# Fitting a helical minibinder to a firefly DNA polymerase

A protein surface that mixes hydrophobic side chains with charged ones poses a chemical problem. Covering the hydrophobic groups is favorable, but it can strip water from neighboring charges, which then need new partners. The site considered here, on a DNA-directed DNA polymerase from Photinus pyralis, is such a surface: mostly helical, with aromatic and aliphatic residues lying among acidic ones.

The target sequence, possibly a single domain: MENADVEFRFVDSYRFMSESLDNLASYLKFDDFKILRSTLSHLNDEQLKLLTKKGVYPYEYMDSWEKFNETNLPEKIQFYSKLRQSHISDQEYSHARNVWRKFETQNLGQYSDLYLISDVLILADVFTNFRESA

The starting minibinder, 67 residues long: MKEAARKIVKELADAGVDPDVLDELQDLFDAFLAVADSDSDTETRQRKRFKLFRRIIKILLDELRRR

This is the structural model for those sequences.
Amino acid sequence: MENADVEFRFVDSYRFMSESLDNLASYLKFDDFKILRSTLSHLNDEQLKLLTKKGVYPYEYMDSWEKFNETNLPEKIQFYSKLRQSHISDQEYSHARNVWRKFETQNLGQYSDLYLISDVLILADVFTNFRESA
Amino acid sequence: MKEAARKIVKELADAGVDPDVLDELQDLFDAFLAVADSDSDTETRQRKRFKLFRRIIKILLDELRRR
């Protein structure tokens, strides 16, 4: 039986994978994201392009399941990365605020969902594109 | 959303994903894409989302490494 602390440390694993995925996805052009675009075909191109950019996520701030209920994007300082030992840039925070607004996000659970869903679909697109280039 | 999972799995099959895992991927994508519609609260939804995410990502990364 897993307790809440063990289960929640899974968010840290998400961070490592998401950063590795960003590197792989950087080789794809927007037109290459076929699975992403077809699966989320209800989104307009502006929204889809936002999801293909490097996600800006407050991994350290997200330290309990209750925080997914919070209805505001955290302050810029809360995005500090212990792994990188650095704060995010103004441009990165501006991107996070843009995503929050353009998707009409109501809470951090929905904000998290945007990246969980897009990361799965982007990995699928990376897989199919690497097969094509091999 | 069920149609979406089928299409994703077909693209992955065409790209060479091991047939032994395709049925599991179908079920996982179906469940993963449907989570938001039926859950009673945000914590429950997020627990399911991360659990399914972890399983899907592990399978796909393992398949990618086999290439």
């Amino acid at each position: 039986m897993e307790n809440a602390d063990v289960e929640f440390r899974f968010v840290d694993s998400y961070r490592f994978m998401s950063e590795s995925l960003d590197n792989l996805a950087s080789y794809l052009k927007f037109d290459d994201f076929k699975i992403l675009r077809s699966t989320l075909s209800h989104l307009n191109d502006e929204q889809l392009k936002l999801l293909t950019k490097k996600g800006v996520y407050p991994y350290e701030y997200m330290d309990s399941w209750e925080k997914f209920n919070e209805t505001n994007l955290p302050e810029k300082i809360q995005f500090y990365s212990k792994l990188r030992q650095s704060h995010i840039s103004d441009q990165e925070y501006s991107h996070a605020r843009n995503v929050w607004r353009k998707f009409e996000t109501q809470n951090l659970g929905q904000y998290s969902d945007l990246y969980l869903i897009s990361d799965v679909l982007i990995l699928a697109d990376v897989f199919t594109n690497f097969r094509e280039s091999a | 959303m069920k149609e979406a999972a089928r299409k994703i799995v077909k693209e992955l099959a065409d790209a060479g994903v091991d047939p032994d895992v395709l049925d599991e991927l179908q079920d996982l994508f179906d469940a993963f894409l449907a989570v938001a519609d039926s859950d009673s609260d945000t914590e429950t939804r997020q627990r399911k989302r991360f659990k399914l995410f972890r399983r899907i990502i592990k399978i796909l990364l393992d398949e990618l490494r086999r290439r």

All structures and changes in binding described here are computed predictions, not measurements. Each mutant is compared with the reference, the best design so far, which at first is the starting design. Edits always apply to the binder.

## 1. A36I

A36, in binder helix 2, has no steady contact with the target. Isoleucine here is predicted to impair binding severely. It reaches target I117, but a branched side chain may need more room than this position offers.

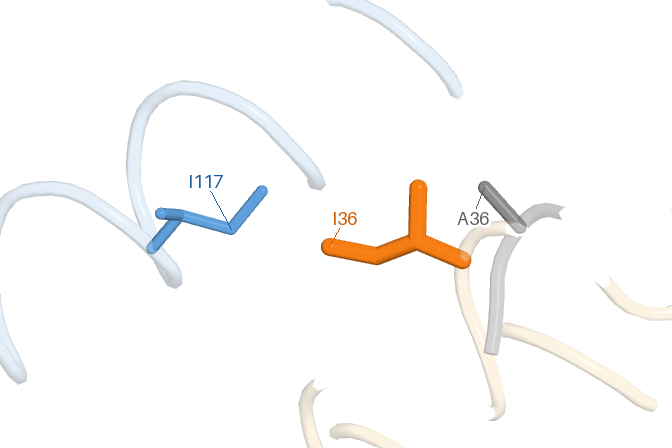
A36I beside target I117, with the old side chain gray, the new one orange and the target residue blue. In every panel, a dashed line is a polar contact in that particular model; the text goes by what most predictions agree on, which may be fewer bonds.

## 2. E43L

Leucine replaces E43, a helix 3 residue resting against target W65. The mutant is predicted to bind more weakly. L43 meets target F68 instead, and distant binder E63 loses target F127, so a small shift of the helix may be responsible.

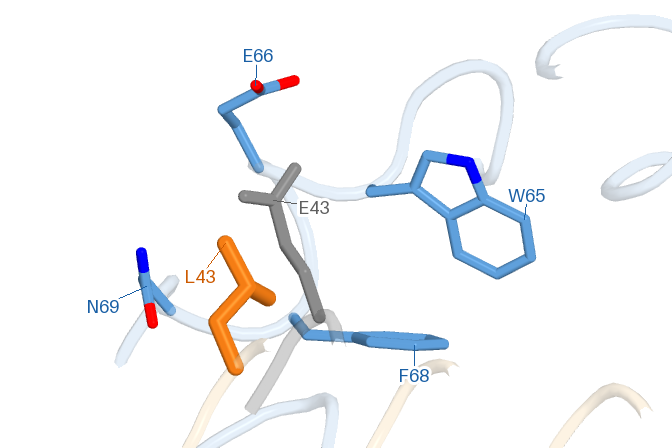
E43L with target W65, E66, F68 and N69.

## 3. L33M

L33 in helix 2 only grazes target T39. Changing it to methionine is expected to reduce affinity. M33 brushes target T39 and L121, and binder I8 gains L121, but binder E43 approaches target E66. That repulsion, or a flexible chain left loosely packed, could explain the cost.

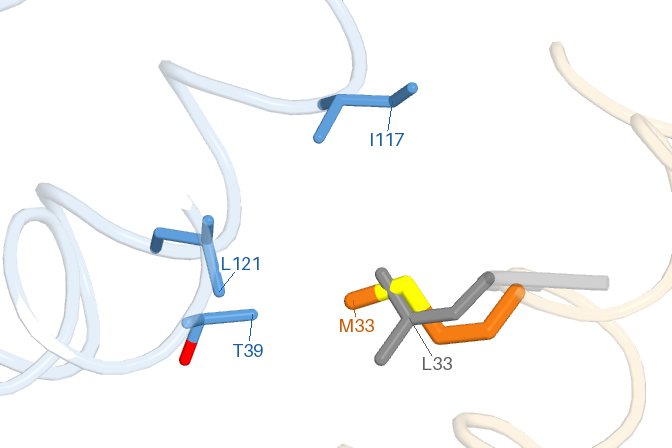
L33M with target T39, I117 and L121.

## 4. E43W

Tryptophan takes the place of E43 next to target W65. The edit is predicted to be highly damaging. W43 still touches W65, and binder I8 gains target L121, so the contacts do not explain the loss.

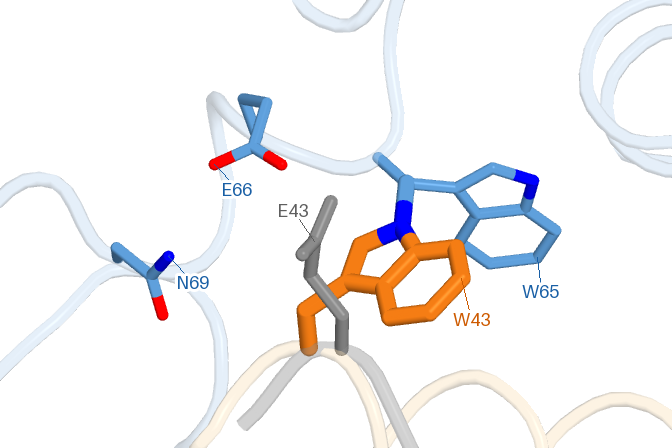
E43W with target W65, E66 and N69.

## 5. I8W

I8, which lies in helix 1 against target I35, becomes tryptophan. This is predicted to impair binding. The ring keeps I35 and adds target L121 and A124, while binder A15 loses target R131. Its bulk may lever the far end of helix 1 away.

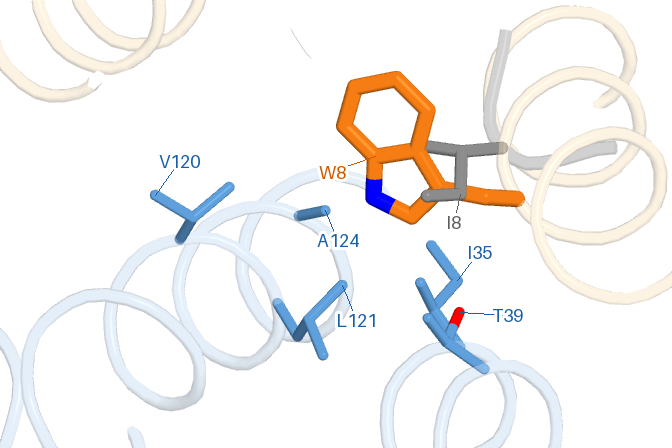
I8W with target I35, T39, V120, L121 and A124.

## 6. E11I

E11, a turn further along helix 1, also leans on target I35. With isoleucine there, the mutant is predicted to bind much more weakly. I11 retains I35 and adds target T128, and binder E43 moves near the like charge of target E66. These changes hardly account for so large an effect.

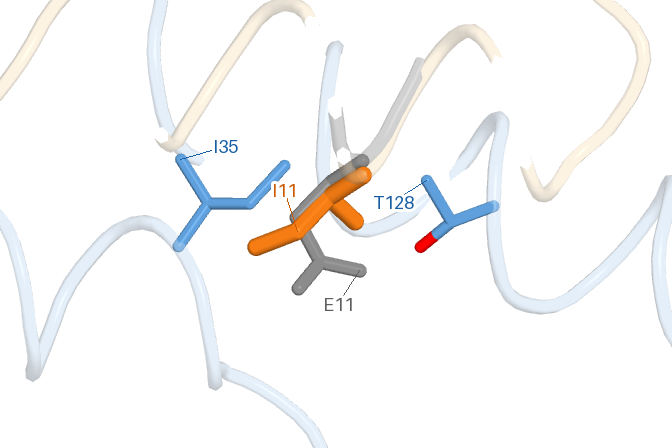
E11I with target I35 and T128.

## 7. F50H

Histidine replaces F50, which projects from helix 3 among target F10, Y14, W65, F68 and L116. The edit is predicted to be tolerated, with no clear gain, and the reference stays. H50 gives up F10 and Y14, and binder I57 loses target L123. The ring's remaining contacts with W65, F68 and L116 apparently suffice.

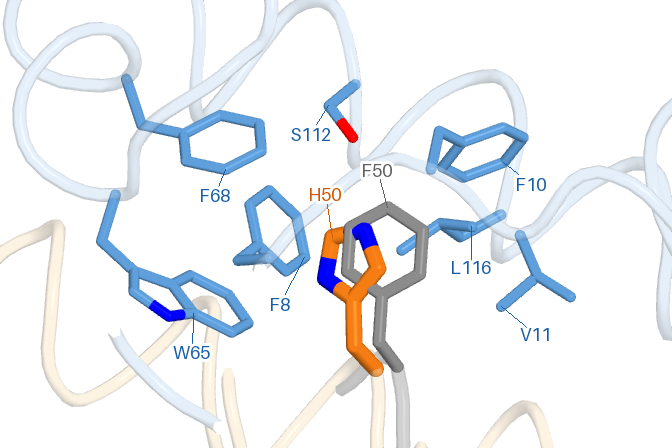
F50H with target residues including F10, W65, F68 and L116.

## 8. F32V

F32 in helix 2 covers target L116, I117 and V120. Shrinking it to valine is expected to reduce affinity sharply. No reliable bound arrangement emerges, so new contacts cannot be assigned. Valine is probably too short to span this hydrophobic patch.

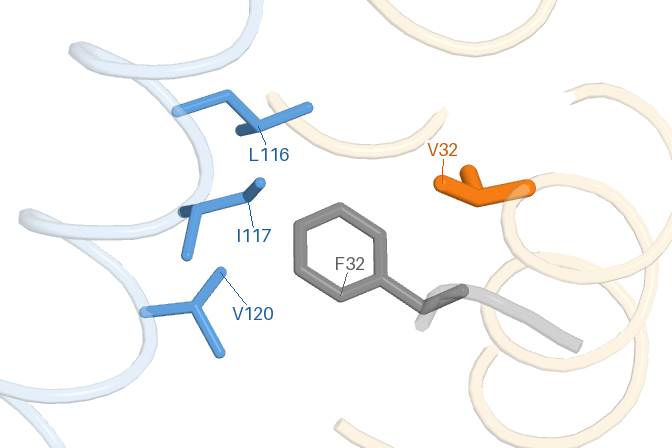
F32V with target L116, I117 and V120.

## 9. L60A

Alanine replaces L60, which sits in helix 3 against target L123. The edit is predicted to be very damaging, and the binder can no longer be placed with confidence. A methyl group presumably leaves a gap where leucine supports the interface.

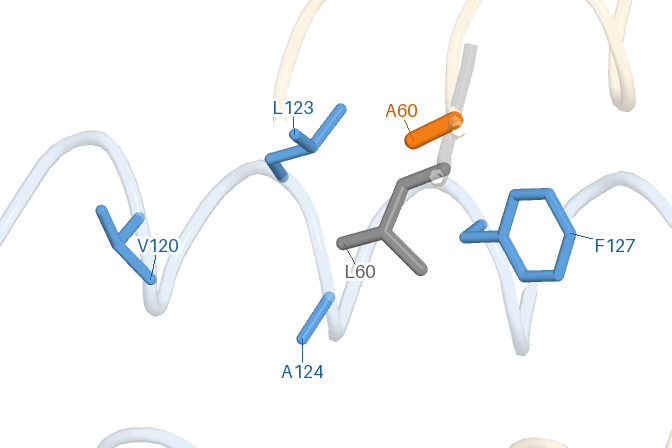
L60A with target V120, L123, A124 and F127.

## 10. Q46M

Q46 in helix 3 nestles against target W65, F68 and G109, and hydrogen-bonds to the G109 backbone and to target D113. Methionine here is predicted to improve binding, and this mutant becomes the reference. M46 keeps the same packing partners without the hydrogen bonds. A flexible, nonpolar chain probably suits the aromatic surroundings, whereas the amide's bonds may not repay the cost of removing it from water.

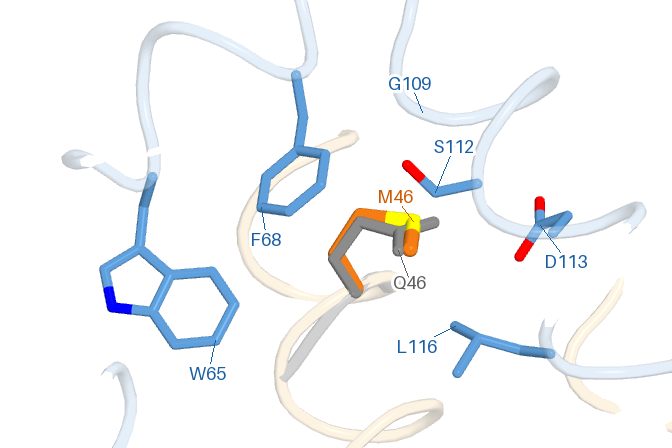
Q46M with target W65, F68, G109, S112, D113 and L116.

## 11. M46Y

The new M46, lying against target W65, F68 and G109, becomes tyrosine. The mutant is predicted to bind far more weakly. Y46 keeps those neighbors and restores hydrogen bonds to target G109 and D113, but binder T42, R49 and L33 lose target F68, I117 and T39, respectively. The rigid ring likely disturbs the surrounding fit by more than its bonds are worth.

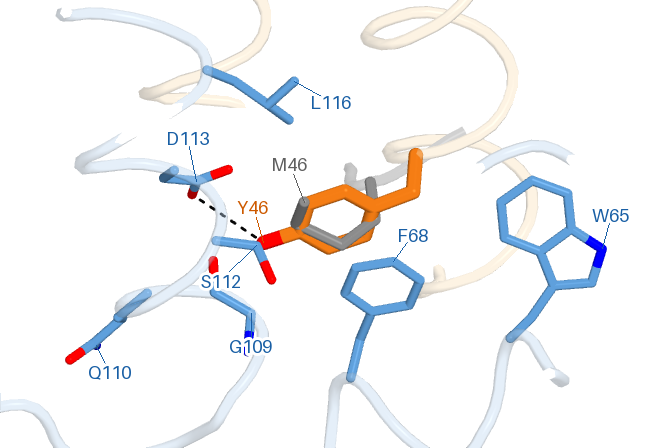
M46Y with target residues including W65, F68, G109 and D113.

## 12. R67Q

R67, at the binder's C terminus, touches target F127 and R131 in the reference. Glutamine is expected to leave affinity about the same and is not kept. Q67 makes no lasting contact, which suggests that these terminal interactions contribute little.

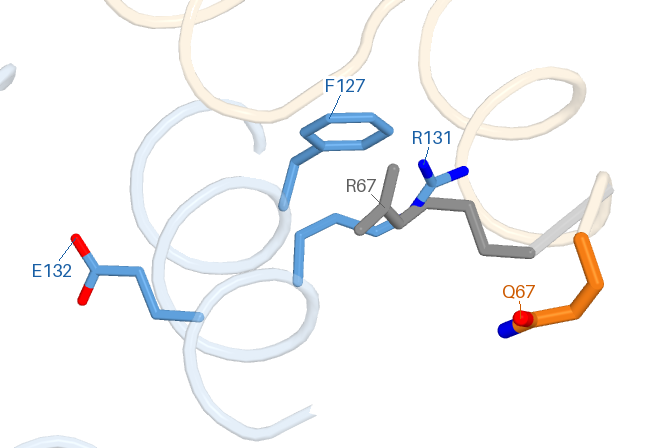
R67Q with target F127, R131 and E132.

## 13. L12N

Asparagine replaces L12, a helix 1 residue seated on target A124 and F127. This is predicted to impair binding greatly. N12 retains only F127, and the helix's contacts rearrange, with binder A15 losing target F127 and T128. A polar amide is probably a poor match for this nonpolar surface.

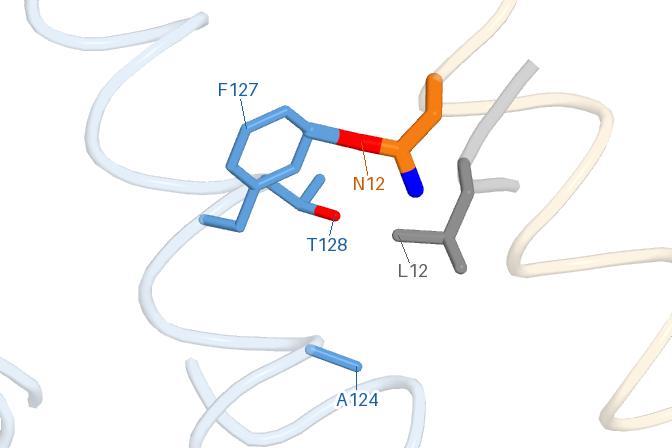
L12N with target A124, F127 and T128.

## 14. A15W

A15 in helix 1 fits against target F127, T128 and R131. Enlarging it to tryptophan is expected to reduce affinity steeply. W15 keeps F127 and R131 but loses T128, and binder L12 leaves target A124. Binder A4 and K7 newly reach target T39 and S38, suggesting that the ring tilts the helix out of its close fit.

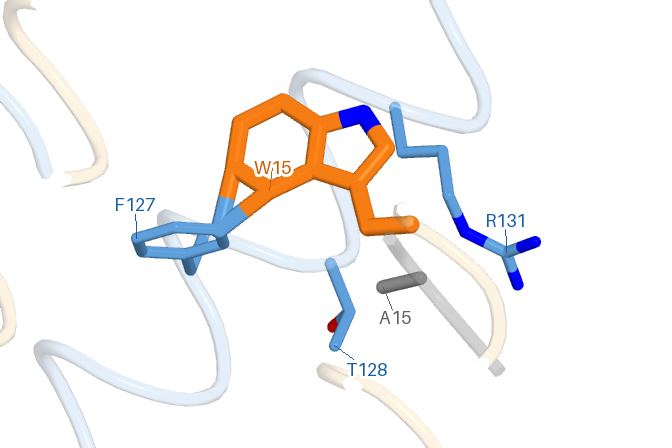
A15W with target F127, T128 and R131.

## 15. E43L

E43, still against target W65, again becomes leucine, now alongside binder M46. The edit is predicted to be tolerated, without displacing the reference. L43 stays on W65, and binder R49 adds packing against target D113. In mutant 2 the leucine moves off W65, so its effect may depend on the neighbor at position 46. Keeping W65 is no guarantee, however, as E43W shows.

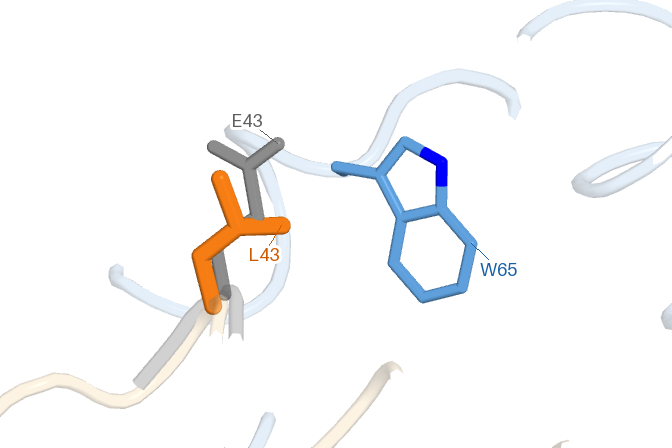
E43L with target W65.

## 16. F53H

F53 in helix 3 contacts target Y14, L116, D119 and V120. Histidine here is expected to enhance affinity, and the edit joins Q46M in a new reference. H53 keeps L116 and V120, trades Y14 for target V11, and hydrogen-bonds to D119. Nearby, binder F50 shifts from target W65 toward E7 and F8, and binder R54 forms a salt bridge with E7. The likely benefit is a polar partner for the D119 carboxylate, though the neighboring changes may contribute.

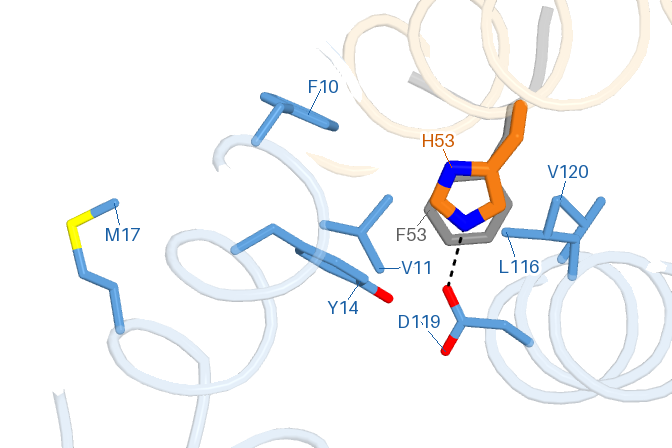
F53H with target residues including V11, Y14, L116, D119 and V120.

## 17. R67Q

Glutamine again replaces R67, which has no steady target partner in this reference. The mutant is predicted to bind about as tightly, and the reference stands. Q67 only skims target R131, and binder F50, H53 and I57 shed some packing. The terminus again appears to matter little.

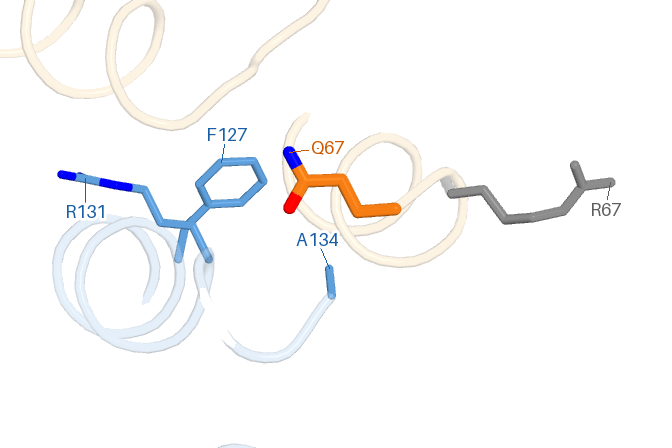
R67Q with target F127, R131 and A134.

## 18. R45L

R45 in helix 3 forms a salt bridge with target D113. Substituting leucine is predicted to impair binding. L45 finds no stable partner, binder R49 loses target L116 and I117, and the bridge from binder R54 to target E7 disappears. The arginine's charge pair probably helps hold helix 3 in position.

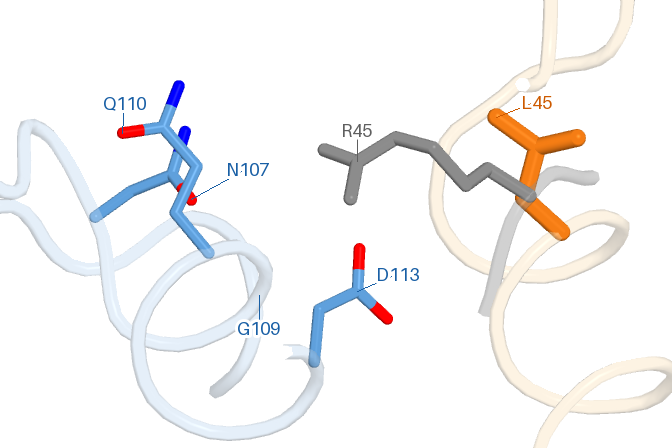
R45L with target N107, G109, Q110 and D113.

## What this target wants from a binder

The best design is mutant 16, which carries Q46M and F53H. It is predicted to bind much more tightly than the starting design, and its interface is modelled with confidence.

Its sequence: MKEAARKIVKELADAGVDPDVLDELQDLFDAFLAVADSDSDTETRMRKRFKLHRRIIKILLDELRRR

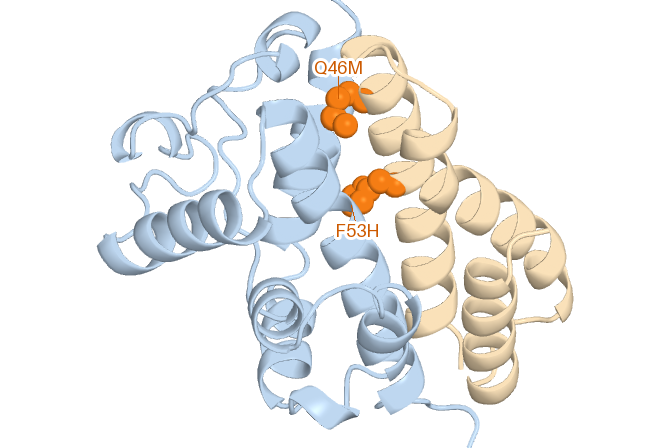
The final complex, with the target pale blue, the binder pale orange and the side chains changed by Q46M and F53H as orange spheres.

The predictions favor a hydrophobic core along the target helix that runs from L116 to F127. Binder F32 covers target L116, I117 and V120, binder L60 meets L123, and binder L12 meets A124 and F127. These positions appear to need substantial nonpolar side chains, while alanine is preferred to the bulkier residues tried at binder positions 15 and 36.

Along binder helix 3, the predictions favor matching each side chain to its immediate neighbors. That means flexible, nonpolar methionine at 46 beside target W65 and F68, a hydrogen-bonding ring at 53 beside target D119, and arginine at 45, which joins R49 in pairing with target D113. Binder position 50 accepts histidine and position 67 accepts glutamine, while leucine at 43 is tolerated only in the background containing M46.

The predictions argue against shrinking the core residues, making L12 polar, or replacing the charges at binder positions 11 and 45 with aliphatic side chains. They also disfavor methionine at 33 and large rings at 8, 15, 43 and 46. An added contact or hydrogen bond seems to help only when the surrounding fit can accommodate it.